# Antibody Fv mutants against UPF0102 protein DRP46_12710

The target is UPF0102 protein DRP46_12710 from a candidate division Zixibacteria bacterium.

Target sequence (residues unprefixed): MFKLPSKKPEDTRHKGRSYEQQAESYLISKGYTILERNWQASHKEIDLIAQKDDTITFVEVKGARSSKFGHPAEKVDRRKQMNLVAAAERYISENGLHGYDFQIDLITIFKGRLEHYPNAFECAD

Starting Fv (heavy H: and light L:, each numbered sequentially): VH: EVQLLESGGGLVQPGGSLRLSCAASGFTFSNYAMSWVRQAPGKGLEWVSAISGRRGRPYYADSVKGRFTISRDNSKNTLYLQMNSLRAEDTAVYYCVKLPGRPRDGDPNSPHSWGRGTTVTVSS VL: QSVLTQPPSVSEAPGQRVTIACSGSSSIIDRLDVSWYQQLPGKAPTLLIYYDDKRPSGVSDRFSGSKSGTSASLAISGLQSEDEADYYCAALRFLSGALVFGGGTKVTVL

Predicted complex (target, then binder):
């Protein structure tokens, strides 16, 4: 993974990385180890699962390309929060991760700017 | 051997305050989330509050939010519950509970441990 | 938090088997690990079963736990007078450390 490819300056029209790829690179740069990408079990989905020290972090990644829909952090509704908590609990149980510290983070990418909101969702069960 | 010893209970008037303590030993205190659970006379068990081991993040039952504050001092192996604006319905035995540890810390046979409890009575 | 439902009491003769149901939503019973506690009269609760069906060291194999769908069950075989107690099911919310308790079941040995 970390053999850096040389990009030649000739005409390569790269689309930007997906929002999840950008969030992953950011987390790695901050010392996180990525445990899962696009984790799915049946109908449950988590964009990224990462670990730093003794904390396992479940990450929701939200992006927007235009202001027509407002800032991505403003669009996270309660149903999505509840679904994310449920998915996280399933992952913890399936992988025997009892006793770690856990949190759910939001990473937004809006107009090319990445913002990281640690512990953005409370466990409201 | 895990030991949890609660103290600080007593008789208090409504609107008053008490601070409960739980002295912990027999495990690496900072590696474990801790909880307070209470039981009113003749009633069942009710979760009150929990606090994570490493970050010290507090969580509260709706019935106590804004009135109770959980905290811990990892250097003293002690868990606390500051109870303010006490009400008659807060009358209960309060138990200190060690929650399950991480897999690597080893918790082979007792993922939950409970203290003996301390009694809080809120009465005129 | 969701309520776990237990029968308020059960009774059986010595030597018999008794089972205690713990019913809840699939978001609790299916998703979370169930534990069971025994509370003898005048005493603090003690752990009988964790992770649905595991016994801690020192707990008799007369106690067994199981889980299926939206229900968990504690069974006590070879019922003895010292088993007279209140029994609680519980589930642990992993992210908050909240314990969701059932209402408790009083076991009486006839």
């Amino acid at each position: 993974m970390f053999k850096l490819p040389s990009k030649k300056p000739e005409d390569t029209r790269h689309k930007g990385r997906s929002y999840e790829q950008q969030a992953e690179s950011y987390l790695i740069s901050k010392g996180y180890t990525i445990l899962e990408r696009n984790w799915q079990a049946s109908h449950k989905e988590i964009d990224l699962i990462a670990q730093k020290d003794d904390t396992i972090t479940f990450v929701e990644v939200k992006g927007a390309r235009s202001s027509k829909f407002g800032h991505p952090a403003e669009k996270v509704d309660r149903r999505k929060q509840m679904n994310l908590v449920a998915a996280a609990e399933r992952y913890i149980s399936e992988n025997g991760l009892h006793g770690y510290d856990f949190q759910i983070d939001l990473i937004t990418i809006f107009k090319g700017r990445l913002e990281h909101y640690p512990n953005a969702f409370e466990c409201a069960d | 051997e895990v030991q949890l010893l609660e103290s600080g209970g007593g008789l208090v008037q409504p609107g008053g305050s008490l601070r409960l303590s739980c002295a912990a030993s027999g495990f690496t205190f900072s590696n474990y989330a801790m909880s307070w659970v209470r039981q009113a006379p003749g009633k069942g068990l009710e979760w009150v509050s929990a606090i994570s081991g490493r970050r010290g993040r507090p969580y509260y039952a709706d019935s106590v939010k804004g009135r109770f504050t959980i905290s811990r001092d990892n250097s003293k192996n002690t868990l606390y519950l500051q109870m303010n604006s006490l009400r008659a319905e807060d009358t209960a035995v309060y138990y200190c509970v060690k929650l399950p540890g991480r897999p690597r810390d080893g918790d082979p046979n007792s993922p939950h441990s409970w203290g003996r409890g301390t009694t809080v009575t809120v009465s005129s | 938090q969701s309520v776990l439902t237990q029968p308020p009491s059960v009774s059986e003769a010595p030597g018999q088997r008794v089972t205690i149901a713990c019913s809840g939503s699939s978001s609790i019973i299916d998703r979370l690990d169930v534990s069971w506690y025994q509370q003898l009269p005048g005493k603090a609760p003690t752990l009988l079963i964790y992770y649905d069906d595991k016994r801690p060291s020192g707990v008799s194999d007369r106690f067994s736990g199981s889980k299926s769908g939206t229900s968990a069950s504690l069974a006590i075989s070879g019922l003895q007078s010292e088993d007279e107690a209140d029994y609680y099911c519980a589930a642990l919310r992993f992210l908050s450390g909240a314990l969701v308790f059932g209402g408790g079941t009083k076991v009486t040995v006839l």

All structures and binding effects described here are computed, not measured.

## H:R104Y and L:D33T

The H:R104Y/L:D33T mutant probably binds about as well as the starting Fv, which remains the parent sequence. H:R104 has no stable contact, and tyrosine only grazes N95 and G96. L:T33 gives up the aspartate's hydrogen bond to H98. New backbone hydrogen bonds elsewhere may offset this and a lost salt bridge between L:R93 and E89.

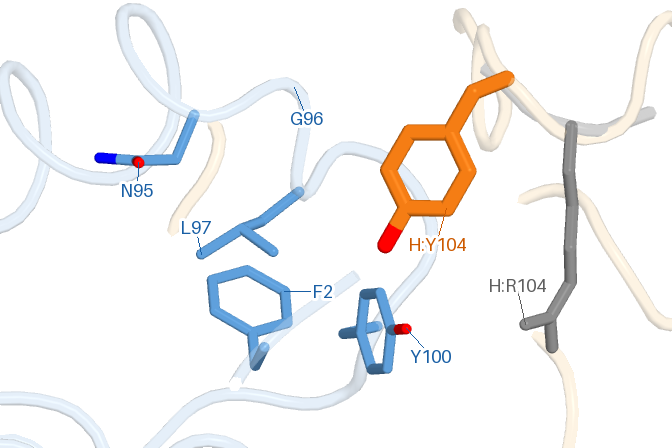
H:R104Y near N95, G96 and Y100, with the old side chain gray, the new one orange and target residues blue. These views use one predicted model apiece and draw its polar contacts as dashes; the text counts only contacts that most of the models share.

## H:R55H and L:D30A

Mutant H:R55H/L:D30A behaves in the model as an equivalent binder and is not retained. Histidine preserves the arginine's hydrogen bond to T55 and also rests against D101. L:D30 only brushes R90, so alanine presumably forfeits little.

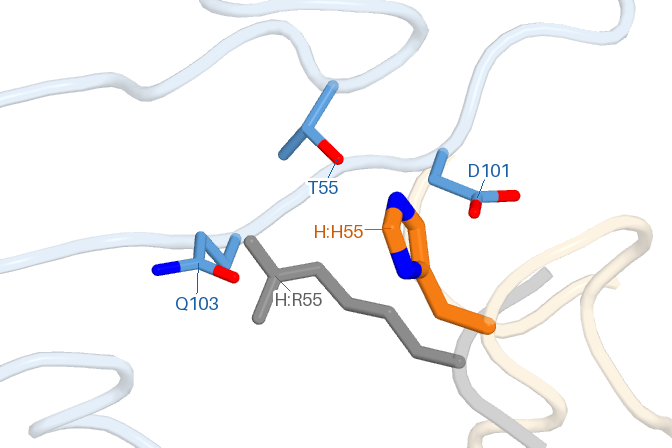
H:R55H with target T55, D101 and Q103.

## H:S52Y and L:L32I

With H:S52Y and L:L32I, predicted binding is weaker than that of the parent sequence, which stands. In the parent, H:S52 lies just within reach of D101 and L:L32 packs against E89. The mutant cannot be placed reliably, so crowding by tyrosine or a poor fit of the β-branched isoleucine is conjecture.

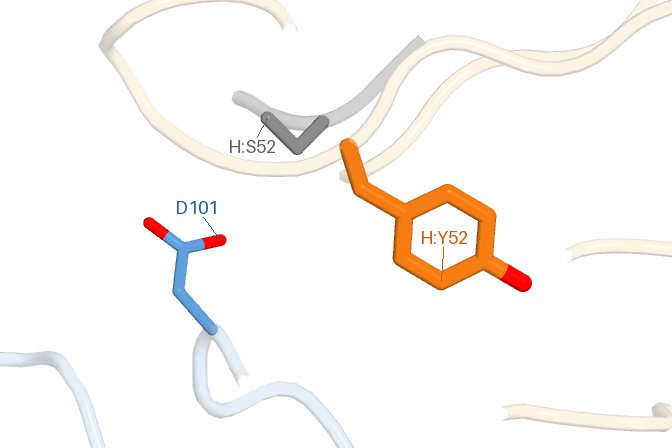
H:S52Y beside target D101, overlaid on the parent's pose.

## H:G53R and L:Y51F

The H:G53R/L:Y51F mutant probably binds about equally well and is set aside. Where glycine scarcely meets D101, arginine forms a salt bridge with D54 and engages G99 and Y100. However, the pose shifts and H:R102 loses its own bridge to D54, suggesting an exchange with no net gain. L:F51 lies against H98 as tyrosine does.

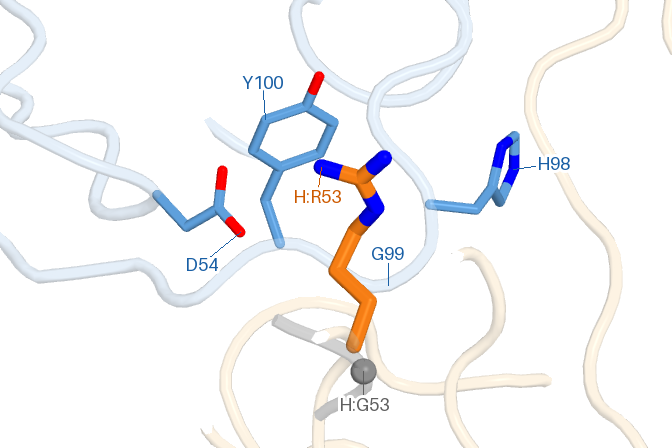
H:G53R with target D54, G99 and Y100.

## H:R54Y and L:L32F

Mutant H:R54Y/L:L32F is predicted to be an improved binder and becomes the parent sequence. H:R54 only skims D54 and D101, whereas tyrosine packs against D54 and makes a backbone hydrogen bond to D101. L:F32 keeps the leucine's contact with E89. H:R55 and L:L95 gain backbone hydrogen bonds, although L:R93 loses its bridge to E89. Flat rings may cover these acidic side chains well, but neither mutation is tested alone.

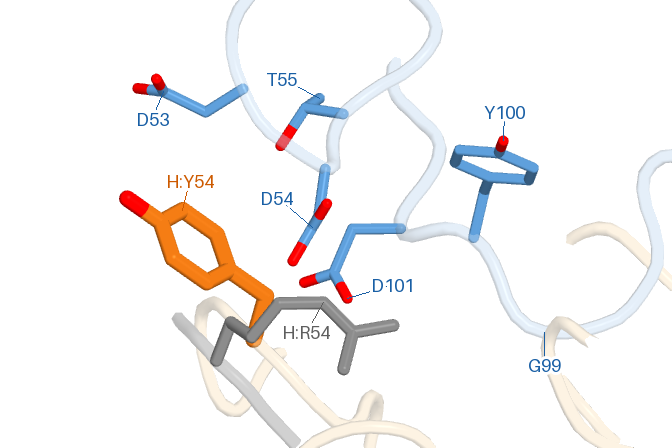
H:R54Y with target D54, G99, Y100 and D101.

## L:R31E and L:F32A

For L:R31E with L:F32A, computed binding is far weaker, and the parent sequence is kept. L:R31 packs against K44 and A86, and L:F32 against E89. No dependable pose emerges for the mutant. Alanine probably leaves E89 uncovered, and glutamate puts a negative charge near it.

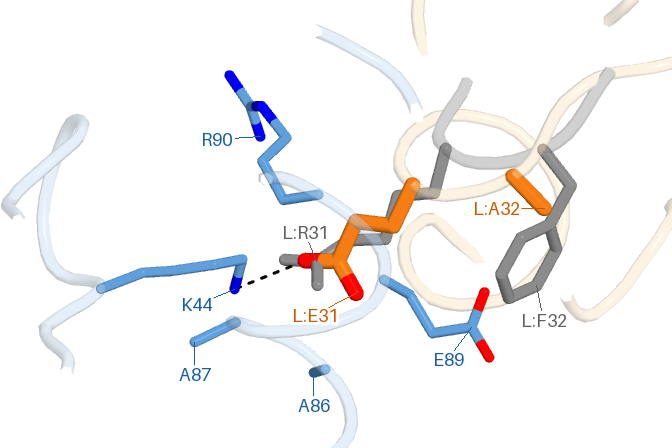
L:R31E and L:F32A with target K44, A86, E89 and R90.

## H:G53I and L:F32Y

The H:G53I/L:F32Y mutant probably binds far better and is the new parent sequence. Isoleucine replaces a marginal glycine contact with packing on G99 and Y100 and a backbone hydrogen bond to D101, although H:S52 loses its hydrogen bond there. L:Y32 rests on E89 as before. The added nonpolar contact plausibly helps, and unlike arginine at this position, isoleucine does not compete for D54.

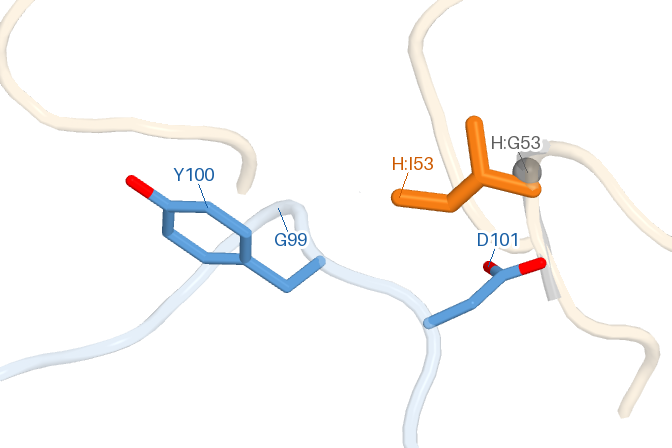
H:G53I with target G99, Y100 and D101.

## H:P100R and L:R93G

Mutant H:P100R/L:R93G is modelled as a severely compromised binder and is dropped. The mutations remove a proline that packs on H98 and an arginine paired with D125. The mutant's pose is uncertain, but losing proline and adding glycine could also loosen both CDR3 loops.

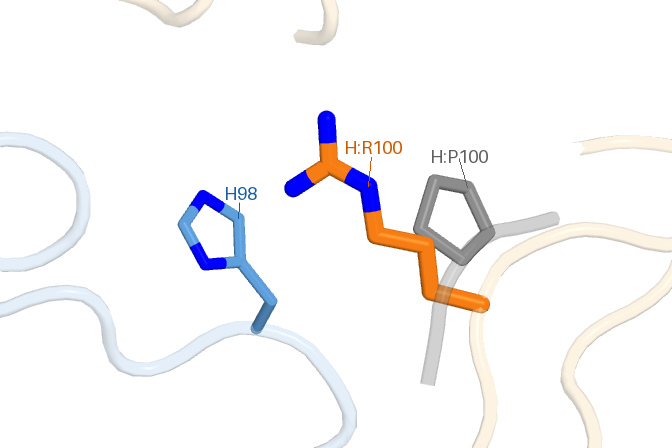
H:P100R beside target H98.

## L:Y32F and L:D33E

With L:Y32F and L:D33E, expected binding is on par with that of the parent sequence, which is unchanged. Phenylalanine still covers E89, while the longer glutamate keeps the hydrogen bond to H98 and adds packing there. The L:Y32 hydroxyl thus seems dispensable, which points to H:G53I as the likelier source of the earlier gain.

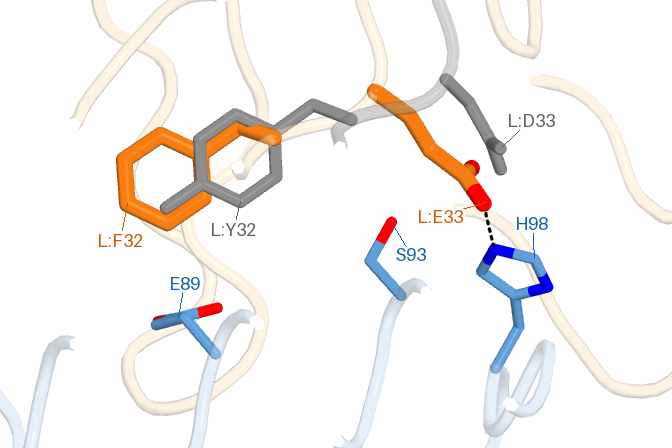
L:Y32F and L:D33E with target E89, S93 and H98.

## H:R55E and L:R31Y

The H:R55E/L:R31Y mutant probably binds far worse and is not kept. H:R55 hydrogen-bonds to Q103 and, through the backbone, to D101. Glutamate holds no lasting contact, perhaps because D101 repels it. L:Y31 packs against K44 and R90 and removes a positive charge beside them, but loses the arginine's backbone hydrogen bond to S93.

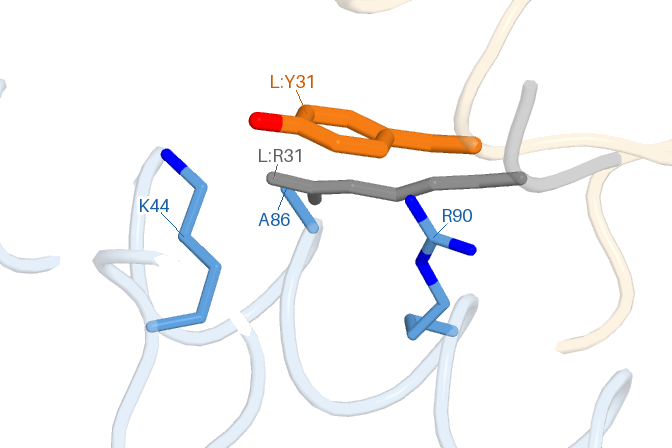
L:R31Y with target K44, A86 and R90.

## H:R102S and H:R104L

Mutant H:R102S/H:R104L behaves in prediction as a weaker binder, so the parent sequence stays. H:R102 forms a salt bridge with D54, hydrogen-bonds to the G99 backbone and packs on G99 and Y100. Serine appears too short to substitute. H:L104 loses the arginine's hydrogen bond to Y100 and only skirts N95 and G96.

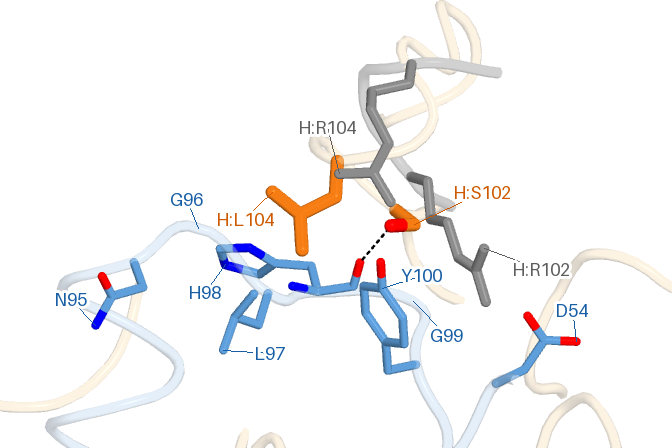
H:R102S and H:R104L with target D54, G96, G99 and Y100.

## H:P103L and L:L95F

For H:P103L with L:L95F, modelled binding is much weaker, and neither mutation is carried forward. H:103 contributes little contact with either residue. L:L95 sits among V85, A88, E89, I92, F102 and C123. Phenylalanine loses A88 and trades the backbone hydrogen bond to E89 for one to D125. The pose shifts, and H:I53 and H:Y54 lose their bonds to D101, suggesting that the ring is too bulky for this hydrophobic site.

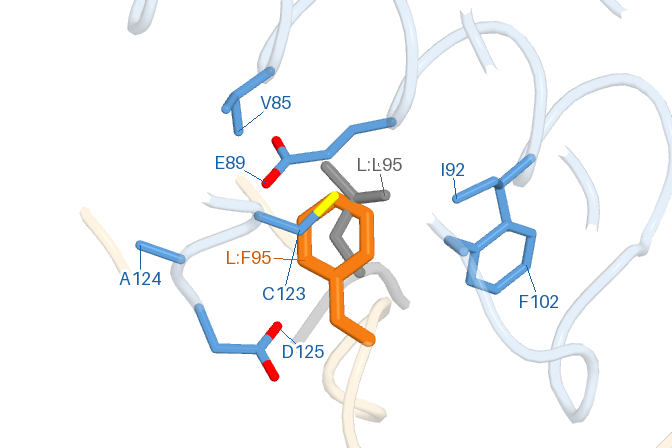
L:L95F with target V85, E89, I92, F102, C123 and D125.

## H:Y54F and L:Y32W

The H:Y54F/L:Y32W mutant probably binds far worse and is discarded. In the parent sequence, H:Y54 lies against D54 and D101, and L:Y32 against E89. Without a trustworthy mutant pose, contacts cannot explain the decline, although tryptophan is the larger steric change.

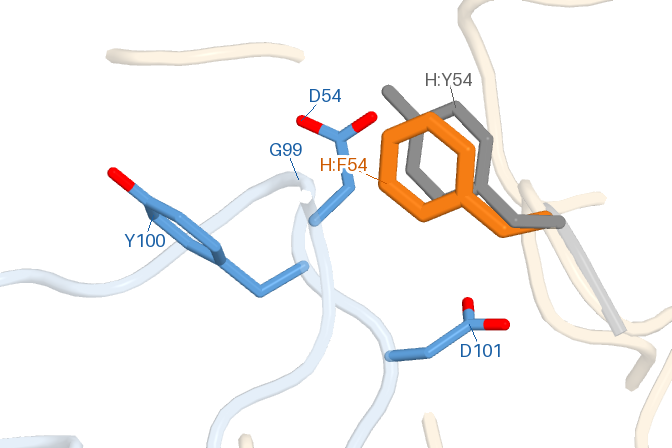
H:Y54F near target D54, Y100 and D101, overlaid on the parent's pose.

## L:R31I, L:Y32F, L:F94Y and L:S96T

Mutant L:R31I/L:Y32F/L:F94Y/L:S96T is computed to be an improved binder and becomes the parent sequence. L:I31 removes the positive charge near K44 and R90, keeps the backbone hydrogen bond to S93 and packs on E89 and R90. L:F32 stays on E89. L:Y94 adds packing on E89 while retaining I92, S93 and H98. L:T96 reaches C123 and A124, whereas serine only grazes E89. Less repulsion and fuller packing may both help, but their shares are unresolved.

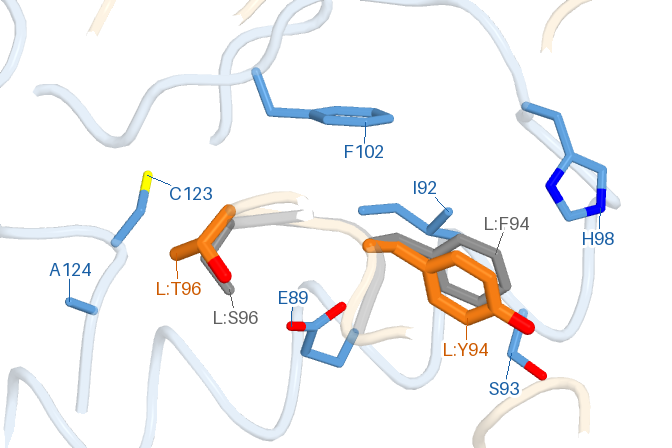
L:F94Y and L:S96T with target E89, I92, S93, H98, C123 and A124.

## L:I31E and L:T96W

With L:I31E and L:T96W, predicted binding is far weaker, and the parent sequence is retained. Glutamate gains a salt bridge with K44 but loses the packing on E89 and the backbone bond to S93. Tryptophan keeps C123 and exchanges A124 for V85, while H:Y59 loses C123. The new ion pair apparently cannot compensate for the disturbed fit.

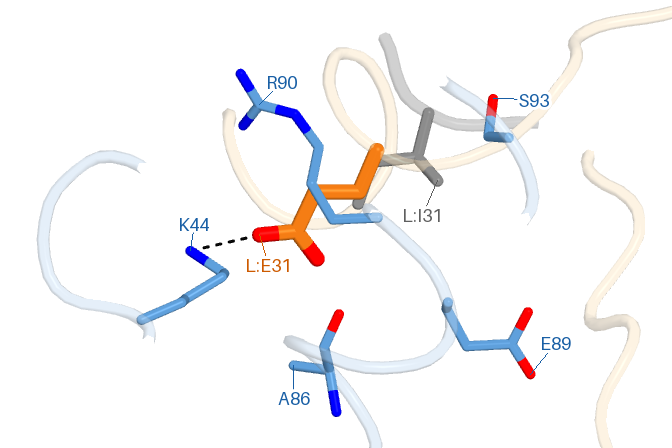
L:I31E with target K44, E89, R90 and S93.

## H:Y54F and H:R57Y

The H:Y54F/H:R57Y mutant probably binds about equally well, leaving the parent sequence in place. H:F54 reproduces the tyrosine's contacts with D54 and D101, which suggests that L:Y32W caused the earlier decline. H:Y57 abandons the arginine's hydrogen bond to Q103 and its packing on N119 at little apparent cost.

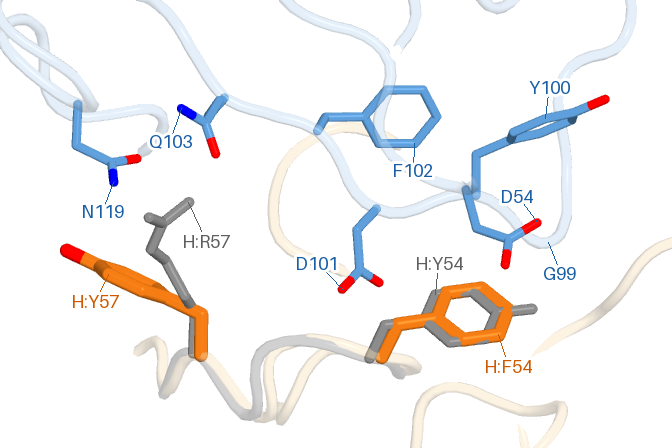
H:Y54F and H:R57Y with target D54, D101, Q103 and N119.

## Final design

The best design carries H:G53I, H:R54Y, L:R31I, L:L32F, L:F94Y and L:S96T. It is predicted to bind far better than the starting Fv, with a confidently modelled interface.

Final sequence: VH: EVQLLESGGGLVQPGGSLRLSCAASGFTFSNYAMSWVRQAPGKGLEWVSAISIYRGRPYYADSVKGRFTISRDNSKNTLYLQMNSLRAEDTAVYYCVKLPGRPRDGDPNSPHSWGRGTTVTVSS VL: QSVLTQPPSVSEAPGQRVTIACSGSSSIIDIFDVSWYQQLPGKAPTLLIYYDDKRPSGVSDRFSGSKSGTSASLAISGLQSEDEADYYCAALRYLTGALVFGGGTKVTVL

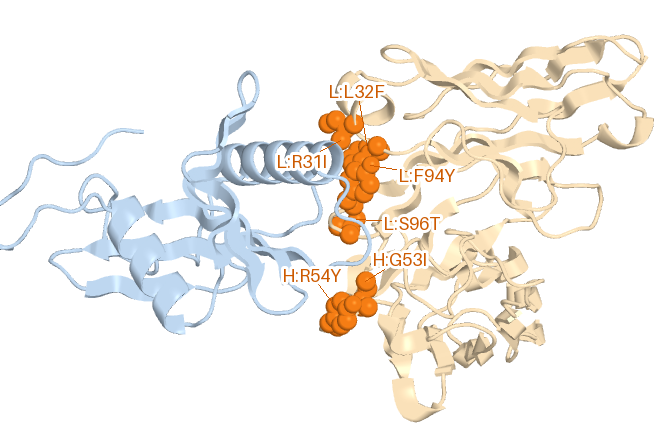
The final complex, with the target pale blue, the binder pale orange and side chains that differ from the start as orange spheres.

## What the predictions favor

On the heavy chain, the predictions favor isoleucine at H:53 against G99 and Y100, and tyrosine or phenylalanine at H:54 against D54, both making backbone hydrogen bonds to D101. They also favor arginine at H:102 to pair with D54, and a hydrogen-bond donor at H:55 toward T55 and Q103.

On the light chain, they favor leucine at L:95 in the hydrophobic site around V85, I92 and F102, with threonine at L:96 beside C123. E89 is best covered by isoleucine at L:31, phenylalanine or tyrosine at L:32 and tyrosine at L:94. Arginine at L:93 pairs with D125, and an acid at L:33 hydrogen-bonds to H98.

Mutations to avoid include glutamate at H:55 or L:31, alanine or tryptophan at L:32, bulky rings at H:52, L:95 or L:96, and loss of H:P100, H:R102 or L:R93. Each appears only in paired mutants, so its individual cost is inferred. Overall, close packing and backbone hydrogen bonds appear to serve this target better than added salt bridges.